Biochemist: The starting design is a nanobody against a bacterial DUF3791 domain-containing protein.

Target sequence: MNANPILLQKKYARVIEAFAQKAGLTLDNALDYFYHSEVYRLVREGVSDMHCMSDAYLADELMEEYQNG

Starting nanobody: QVQLQESGGGLVQPGGSLRLSCAASGRDFSRYDMGWFRQAPGKGREFVASISADGGSTDYTDSVKGRFTISRDNAKNTMYLQMNNLKPEDTATYYCARIDYRFSGTPADVEDHWGQGTQVTVSS

Structure prediction before any mutation:
Amino acid sequence: MNANPILLQKKYARVIEAFAQKAGLTLDNALDYFYHSEVYRLVREGVSDMHCMSDAYLADELMEEYQNG
Amino acid sequence: QVQLQESGGGLVQPGGSLRLSCAASGRDFSRYDMGWFRQAPGKGREFVASISADGGSTDYTDSVKGRFTISRDNAKNTMYLQMNNLKPEDTATYYCARIDYRFSGTPADVEDHWGQGTQVTVSS
Repeated sequence: MNANPILLQKKYARVIEAFAQKAGLTLDNALDYFYHSEVYRLVREGVSDMHCMSDAYLADELMEEYQNG
Repeated sequence: QVQLQESGGGLVQPGGSLRLSCAASGRDFSRYDMGWFRQAPGKGREFVASISADGGSTDYTDSVKGRFTISRDNAKNTMYLQMNNLKPEDTATYYCARIDYRFSGTPADVEDHWGQGTQVTVSS
């Protein structure tokens, strides 16, 4: 079932907060990074089940992307 | 290819309680945010409650706040909905499903399969 806009916003906020803590970034910088990331594109487009993955999984993927590139 | 089976519905008087269960099989249940949805006759499915994969974040539609509690036991691949102080307007078929965060409103019926649901009937 597709998340309504409020659930979607809350999901992204949780992922961004987790990523910011892992990377040592401000929330503003983490937010900016997330919305330009490959991870965000994969979630938005539903690639390889990314659109259903947990907050922790997505934050780890973001951290991997951030560290490698 | 997650298989979901709802149970625990029944006939109950107003003010009564029921506990719904959602048993998952297949892929790792703990990877997914999960939710309860319901559908009354002649209406579309509506969101009831959601719980994050680790159980740390929950959300509820306004009409059930304070009465319903969503929980999960990842060791048993099971999600629950405790429904207290039930009202006639809670009468519906209840479904569990993974929460789909895809943009553009792609319906969950595209890839996730709904089970048959469990009927909850609240009647005086």

Numbering runs sequentially along each chain, without an antibody scheme. How does the binder sit?

Structural biologist: All structures and outcomes here are computed, and none has been confirmed by experiment. The binder's CDR3 lies against the target's N-terminus, the helix bearing L8 and K11, and the stretch from R44 to C52. CDR1 and CDR2 reach the target's S54 and the helix face carrying L7, K10 and R14. Framework residues F37, R45 and W114 surround the target's M1, while F47 meets its L7.

Biochemist: Would you expect S50I, in CDR2, to loosen the binder's hold?

Structural biologist: Yes, the predicted hold loosens. The serine only grazes the target's L7, and with isoleucine the binder cannot be placed reliably. There may be too little room for a branched side chain.

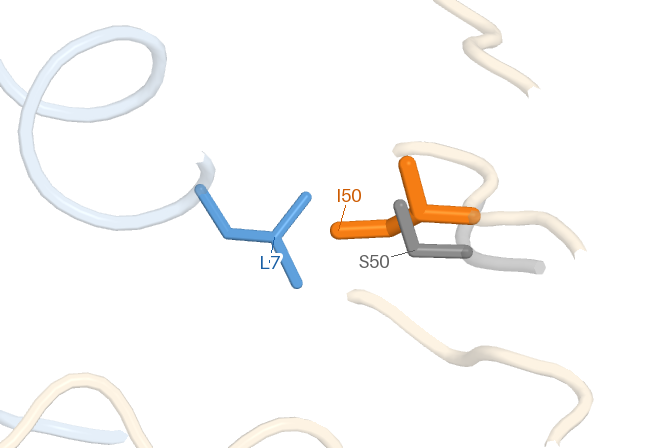
S50I beside the target's L7, with the old side chain gray, the new one orange and target residues blue. In every panel, a dashed line is a polar contact in that particular model; the description keeps to bonds found in a majority of the models.

Biochemist: Can R31T in CDR1, with P107S in CDR3, be regarded as beneficial?

Structural biologist: No, the pair is predicted to be detrimental. R31 hydrogen-bonds to the target's S54, backbone to backbone, and P107 brushes its N2. The variant's placement is uncertain, and either edit could be responsible.

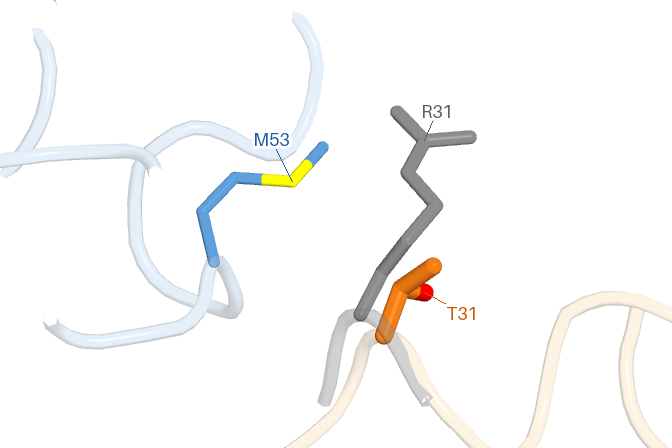
R31T with the target's M53.

Biochemist: With R31K and the CDR3 edit D100R, is predicted binding tighter or looser than in the best design so far?

Structural biologist: Looser, with no dependable binding mode. D100 rests against the target's H51 and makes a backbone hydrogen bond with its A3. Lysine keeps the charge at 31, whereas arginine reverses it at 100 and adds length, but their effects cannot be separated.

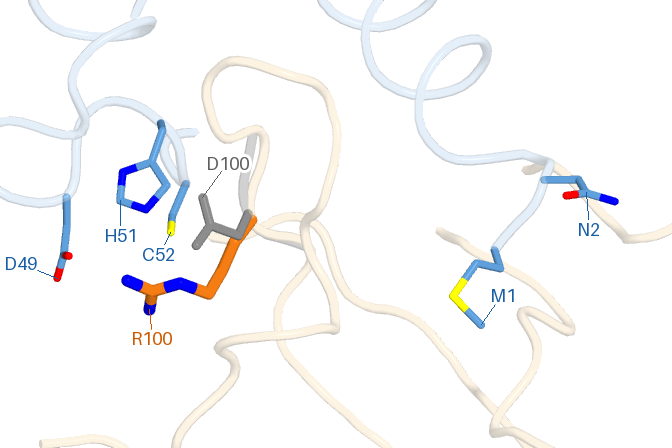
D100R among the target's M1, N2, D49, H51 and C52.

Biochemist: Is binding impaired by Y101W and F103P, both in CDR3?

Structural biologist: Not at all; predicted binding is greatly enhanced, and both edits are carried forward. Tryptophan keeps tyrosine's contacts with the target's A3, L8, K11 and H51, extends to L7 and C52, and adds a hydrogen bond to Y12 involving the backbone. Proline, lacking an amide hydrogen, gives up the backbone bond to the target's R44 but lies against both R44 and Y40.

Meanwhile, the binder's D33 loses its salt bridge to the target's R14, and R102 leaves the target's E45 and G46. The larger ring may fill the site better and proline may stiffen the loop, though this variant cannot divide the credit.

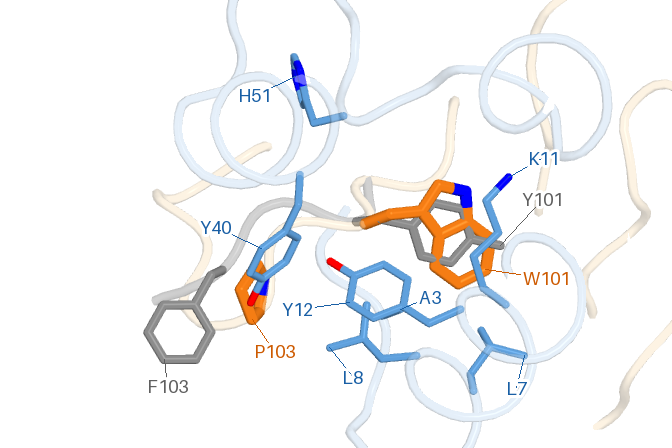
Y101W and F103P with the target's A3, L7, L8, K11, Y12, Y40 and H51.

Biochemist: What is the impact of D33Q, in CDR1, on binding strength?

Structural biologist: Predicted strength falls sharply, and no clear arrangement emerges. The aspartate forms a salt bridge with the target's K11, despite the like charge of the target's D55 nearby. Neutral glutamine cannot form that bridge, which probably outweighs any relief from repulsion.

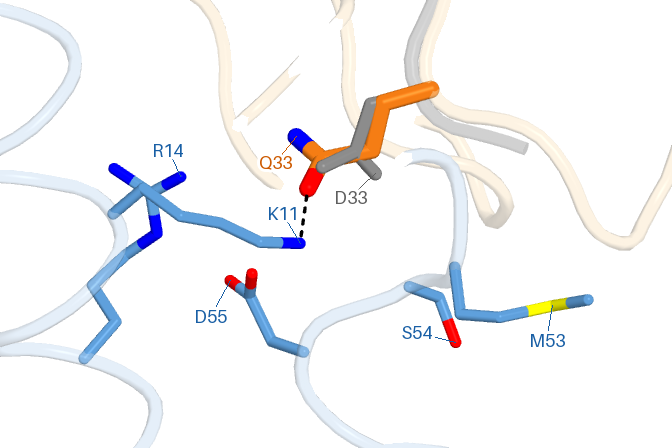
D33Q near the target's K11, R14 and D55.

Biochemist: Would you expect D100Y to loosen the hold?

Structural biologist: Yes, it loosens greatly in the prediction. In the best design so far, D100 hydrogen-bonds to the target's N2. Tyrosine loses that bond, although it keeps the backbone bonds to the target's M1 and A3 and reaches C52. The binder's P103 also trades the target's Y40 for L8. A small polar side chain seems to suit this spot better than a bulky ring.

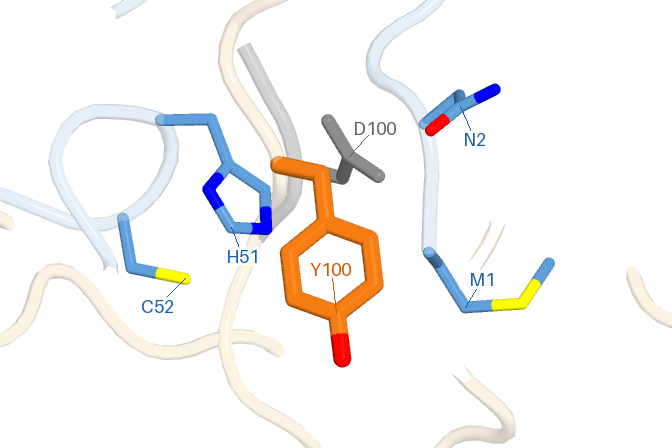
D100Y with the target's M1, N2, H51 and C52.

Biochemist: Can S57K, in CDR2, be regarded as beneficial?

Structural biologist: No, it is predicted to be inconsequential, so serine stays. Both side chains lie against the target's R14. Flexible lysine can perhaps turn its charge away from the arginine.

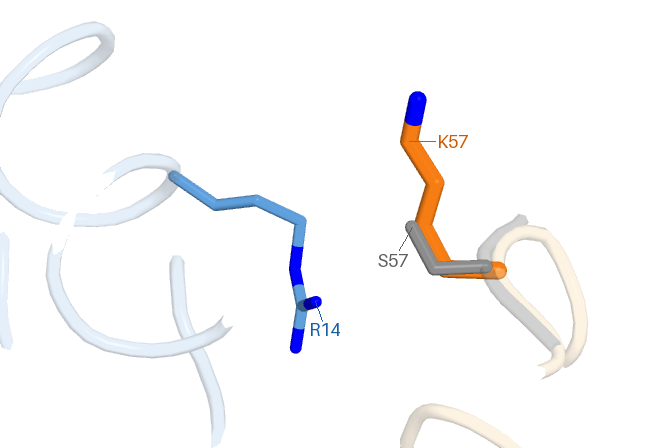
S57K beside the target's R14.

Biochemist: Is the variant with I99F, in CDR3, expected to bind more tightly or more loosely?

Structural biologist: More tightly, by prediction, and it becomes the best design so far. Isoleucine only skims the target's M1, A3, H51 and C52, whereas phenylalanine settles against A3 and L7. The binder's D33 gains a backbone hydrogen bond with the target's C52, while R98 and D100 lose theirs with its M1. The ring plausibly covers a hydrophobic patch that isoleucine hardly reaches.

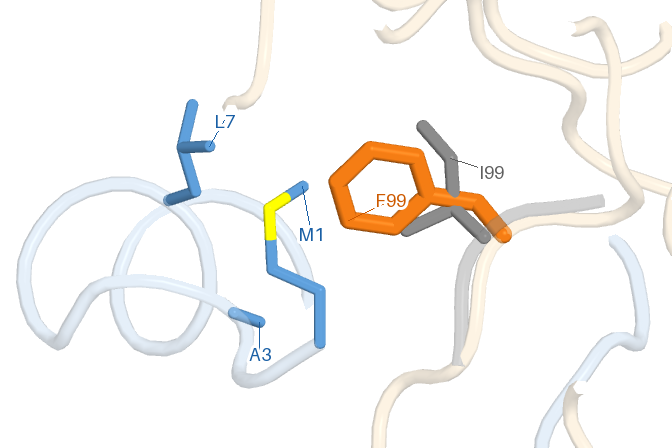
I99F with the target's M1, A3 and L7.

Biochemist: Is binding impaired by W101T together with H113R, both in CDR3?

Structural biologist: Yes, predicted binding is severely impaired, and the complex is poorly defined. Threonine is too small to span the target's L7, L8, K11, H51 and C52 as tryptophan does. H113 has no persistent contact with the target, so losing the ring is the likelier cause, though that is not isolated.

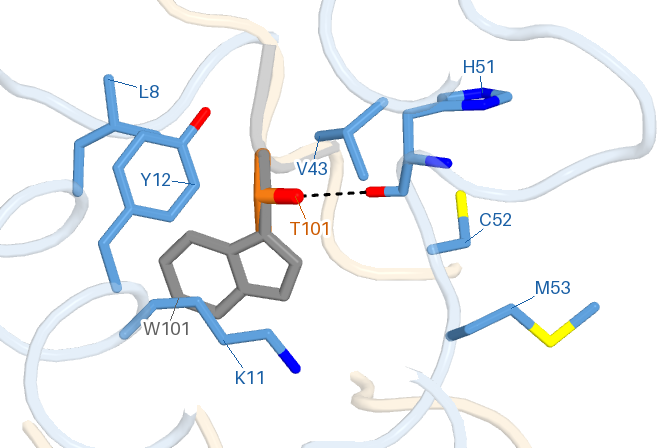
W101T amid the target's L8, K11, Y12, H51 and C52.

Biochemist: What does D33M do to binding strength?

Structural biologist: The computed strength drops steeply, with no trustworthy fit. Methionine, like glutamine, is longer than aspartate and cannot pair with the charge of the target's K11. That both a polar and a hydrophobic replacement fare badly suggests the short, acidic side chain matters.

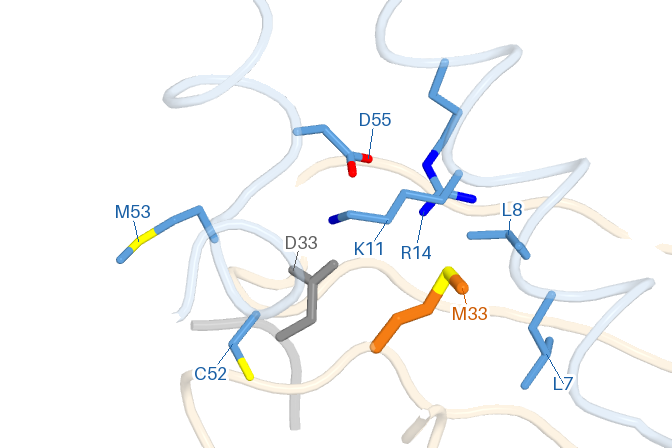
D33M near the target's K11, R14, C52 and D55.

Biochemist: Would you expect R102V with P103F, in CDR3, to loosen the hold?

Structural biologist: Yes, the modelled hold is far looser, and the binder's position becomes uncertain. R102 lies along the target's R44 and H51, and P103 also meets R44. Shortening one side chain and removing the other's backbone constraint could each unsettle the loop.

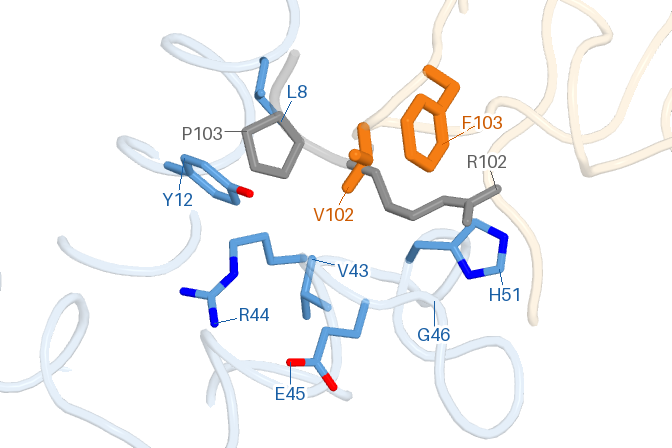
R102V and P103F with the target's L8, Y12, R44 and H51.

Biochemist: Can G105R, further along CDR3, be regarded as beneficial?

Structural biologist: No, it is predicted to be highly detrimental. Glycine just brushes the target's N2, and arginine only brushes M1 and N2. The binder's D100 regains contact with the target's M1, but R31 loses contact with its Y57, and D33 loses the backbone bond to its C52. These distant changes suggest a shift in how the binder sits, perhaps because the loop needs glycine's flexibility.

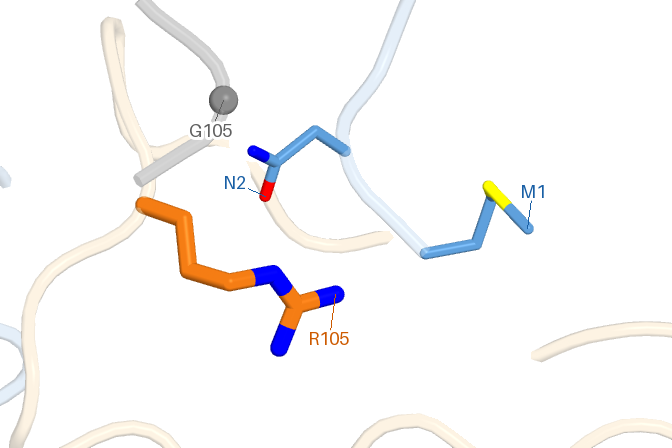
G105R beside the target's M1 and N2.

Biochemist: Do R31Y and P103Y make predicted binding tighter or looser?

Structural biologist: Much looser, and no convincing complex forms. In the best design so far, R31 lies against the target's M53 and Y57, and P103 against its R44. This is another poor result with an aromatic ring replacing proline, but again a second edit clouds the cause.

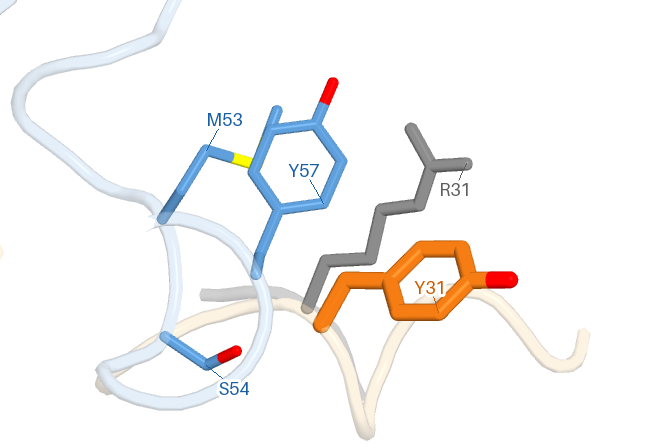
R31Y with the target's M53, S54 and Y57.

Biochemist: Is binding impaired by returning to tyrosine with W101Y?

Structural biologist: Yes, heavily impaired in the prediction. Tyrosine keeps the hydrogen bonds to the target's Y12 and H51, but loses packing against L7, L8 and C52. The binder's D33 recovers its salt bridge to the target's R14, without making up the loss. This isolates tryptophan's contribution, which probably comes from its broader hydrophobic face.

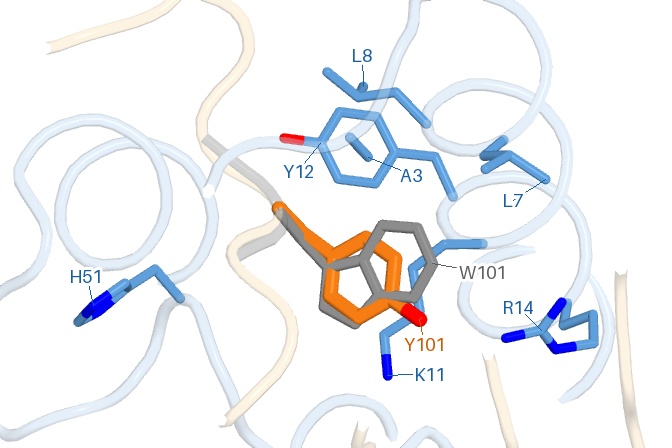
W101Y with the target's A3, L7, L8, K11, Y12 and H51.

Biochemist: What is the impact of R102H on binding strength?

Structural biologist: Predicted strength decreases greatly, and the binder has no well-defined placement. Histidine is shorter and mostly neutral, so it may be unable to lie along the target's R44 and H51 as arginine does. R102 makes no salt bridge, so reach may matter more than charge.

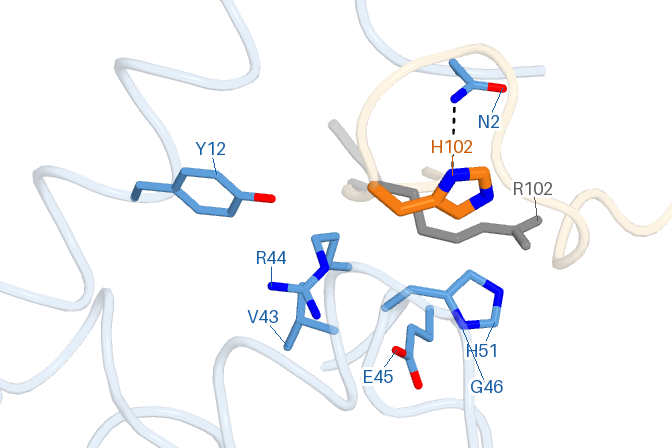
R102H near the target's R44, E45, G46 and H51.

Biochemist: Would you expect D59T, in CDR2, to loosen the hold?

Structural biologist: Yes, the computed hold is much looser. Threonine still touches the target's L7 but loses aspartate's salt bridge to K10, and the binder's S57 parts from the target's R14. This basic helix face appears to need an acidic partner.

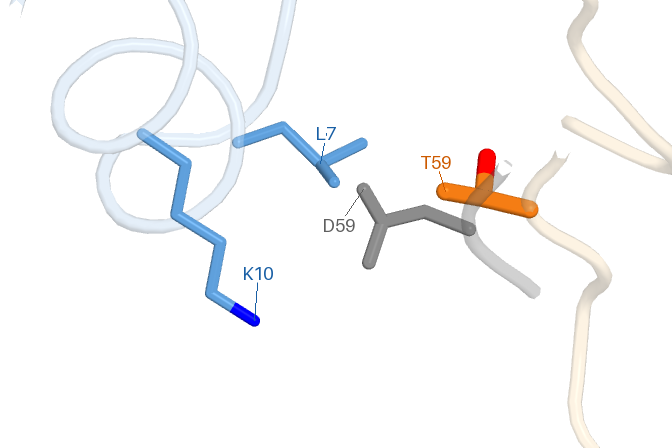
D59T with the target's L7 and K10.

Biochemist: Can R31A with G105E be regarded as beneficial?

Structural biologist: No, the prediction is that they are detrimental. Alanine keeps the backbone bond to the target's S54 but no longer reaches M53 or Y57. Glutamate finds no lasting partner, while the binder's Y32 gains contact with the target's D49. Replacing the glycine may again be costly, but the alanine could contribute.

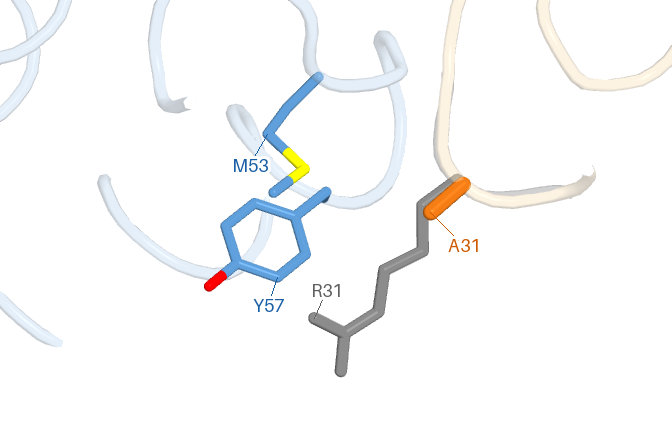
R31A with the target's M53 and Y57.

Biochemist: With R31L alone, is predicted binding tighter or looser?

Structural biologist: Tighter, and leucine is carried forward. It keeps the backbone bond to the target's S54 but gives up arginine's packing against M53 and Y57, so the contacts do not explain the gain. Evidently arginine is dispensable here, which cautions against blaming position 31 for the earlier paired edits.

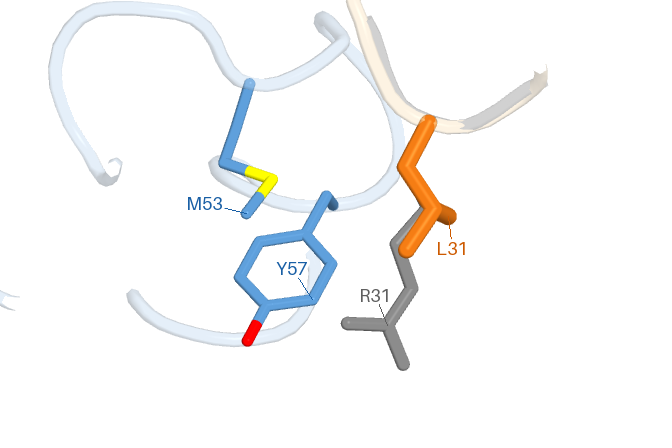
R31L with the target's M53 and Y57.

Biochemist: Is binding impaired by R102V on its own?

Structural biologist: Yes, predicted binding is strongly impaired. Valine keeps contact with the target's H51 but loses R44, instead touching N2 and making a backbone bond with A3. The binder's D100 picks up the target's M1, and W101 loses its hydrogen bond to the target's Y12. Together with histidine's result, this suggests the long arginine helps hold CDR3 in place.

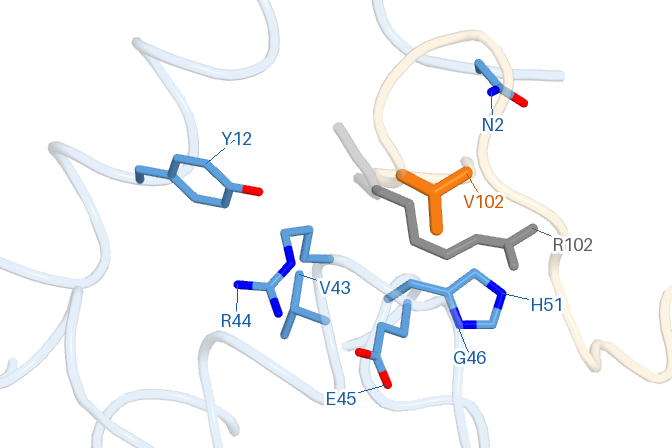
R102V with the target's N2, Y12, R44 and H51.

Biochemist: Which design is best overall?

Structural biologist: The one carrying R31L, I99F, Y101W and F103P. Its interface is confidently modelled, and it is predicted to bind far better than the start.

Final sequence: QVQLQESGGGLVQPGGSLRLSCAASGRDFSLYDMGWFRQAPGKGREFVASISADGGSTDYTDSVKGRFTISRDNAKNTMYLQMNNLKPEDTATYYCARFDWRPSGTPADVEDHWGQGTQVTVSS

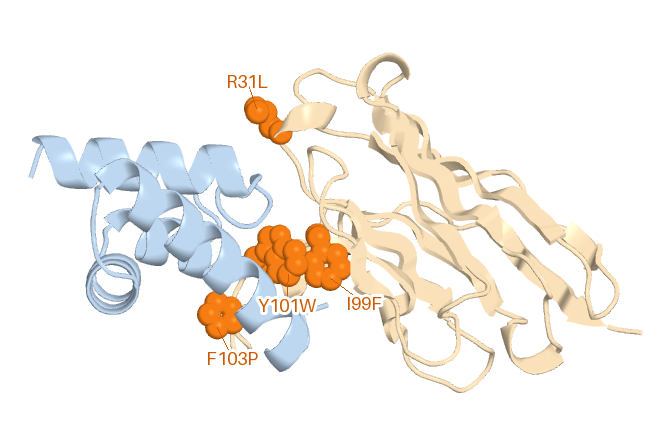
The whole final complex, with the target pale blue, the binder pale orange and side chains that differ from the start as orange spheres.

Biochemist: What does this target want from a binder?

Structural biologist: The predictions favor large aromatic side chains in CDR3: phenylalanine at 99 against the target's A3 and L7, and tryptophan at 101 spanning its L7, L8, K11 and H51. Around these, they favor aspartate at 100, a long arginine at 102 along the target's R44 and H51, and glycine at 105. Proline at 103 accompanies the better designs, though it is never tested alone.

They also favor aspartates at the binder's 33 and 59, paired with the target's K11 and K10. Leucine is preferred to arginine at 31, where the bond to the target's S54 comes from the backbone, and 57 accepts serine or lysine.

The changes to avoid, on these predictions, are neutralizing either of those paired aspartates, shrinking 101 or 102, and adding bulk at 50, 100 or 105. Extra contacts elsewhere do not seem to repay a lost salt bridge or a displaced CDR3.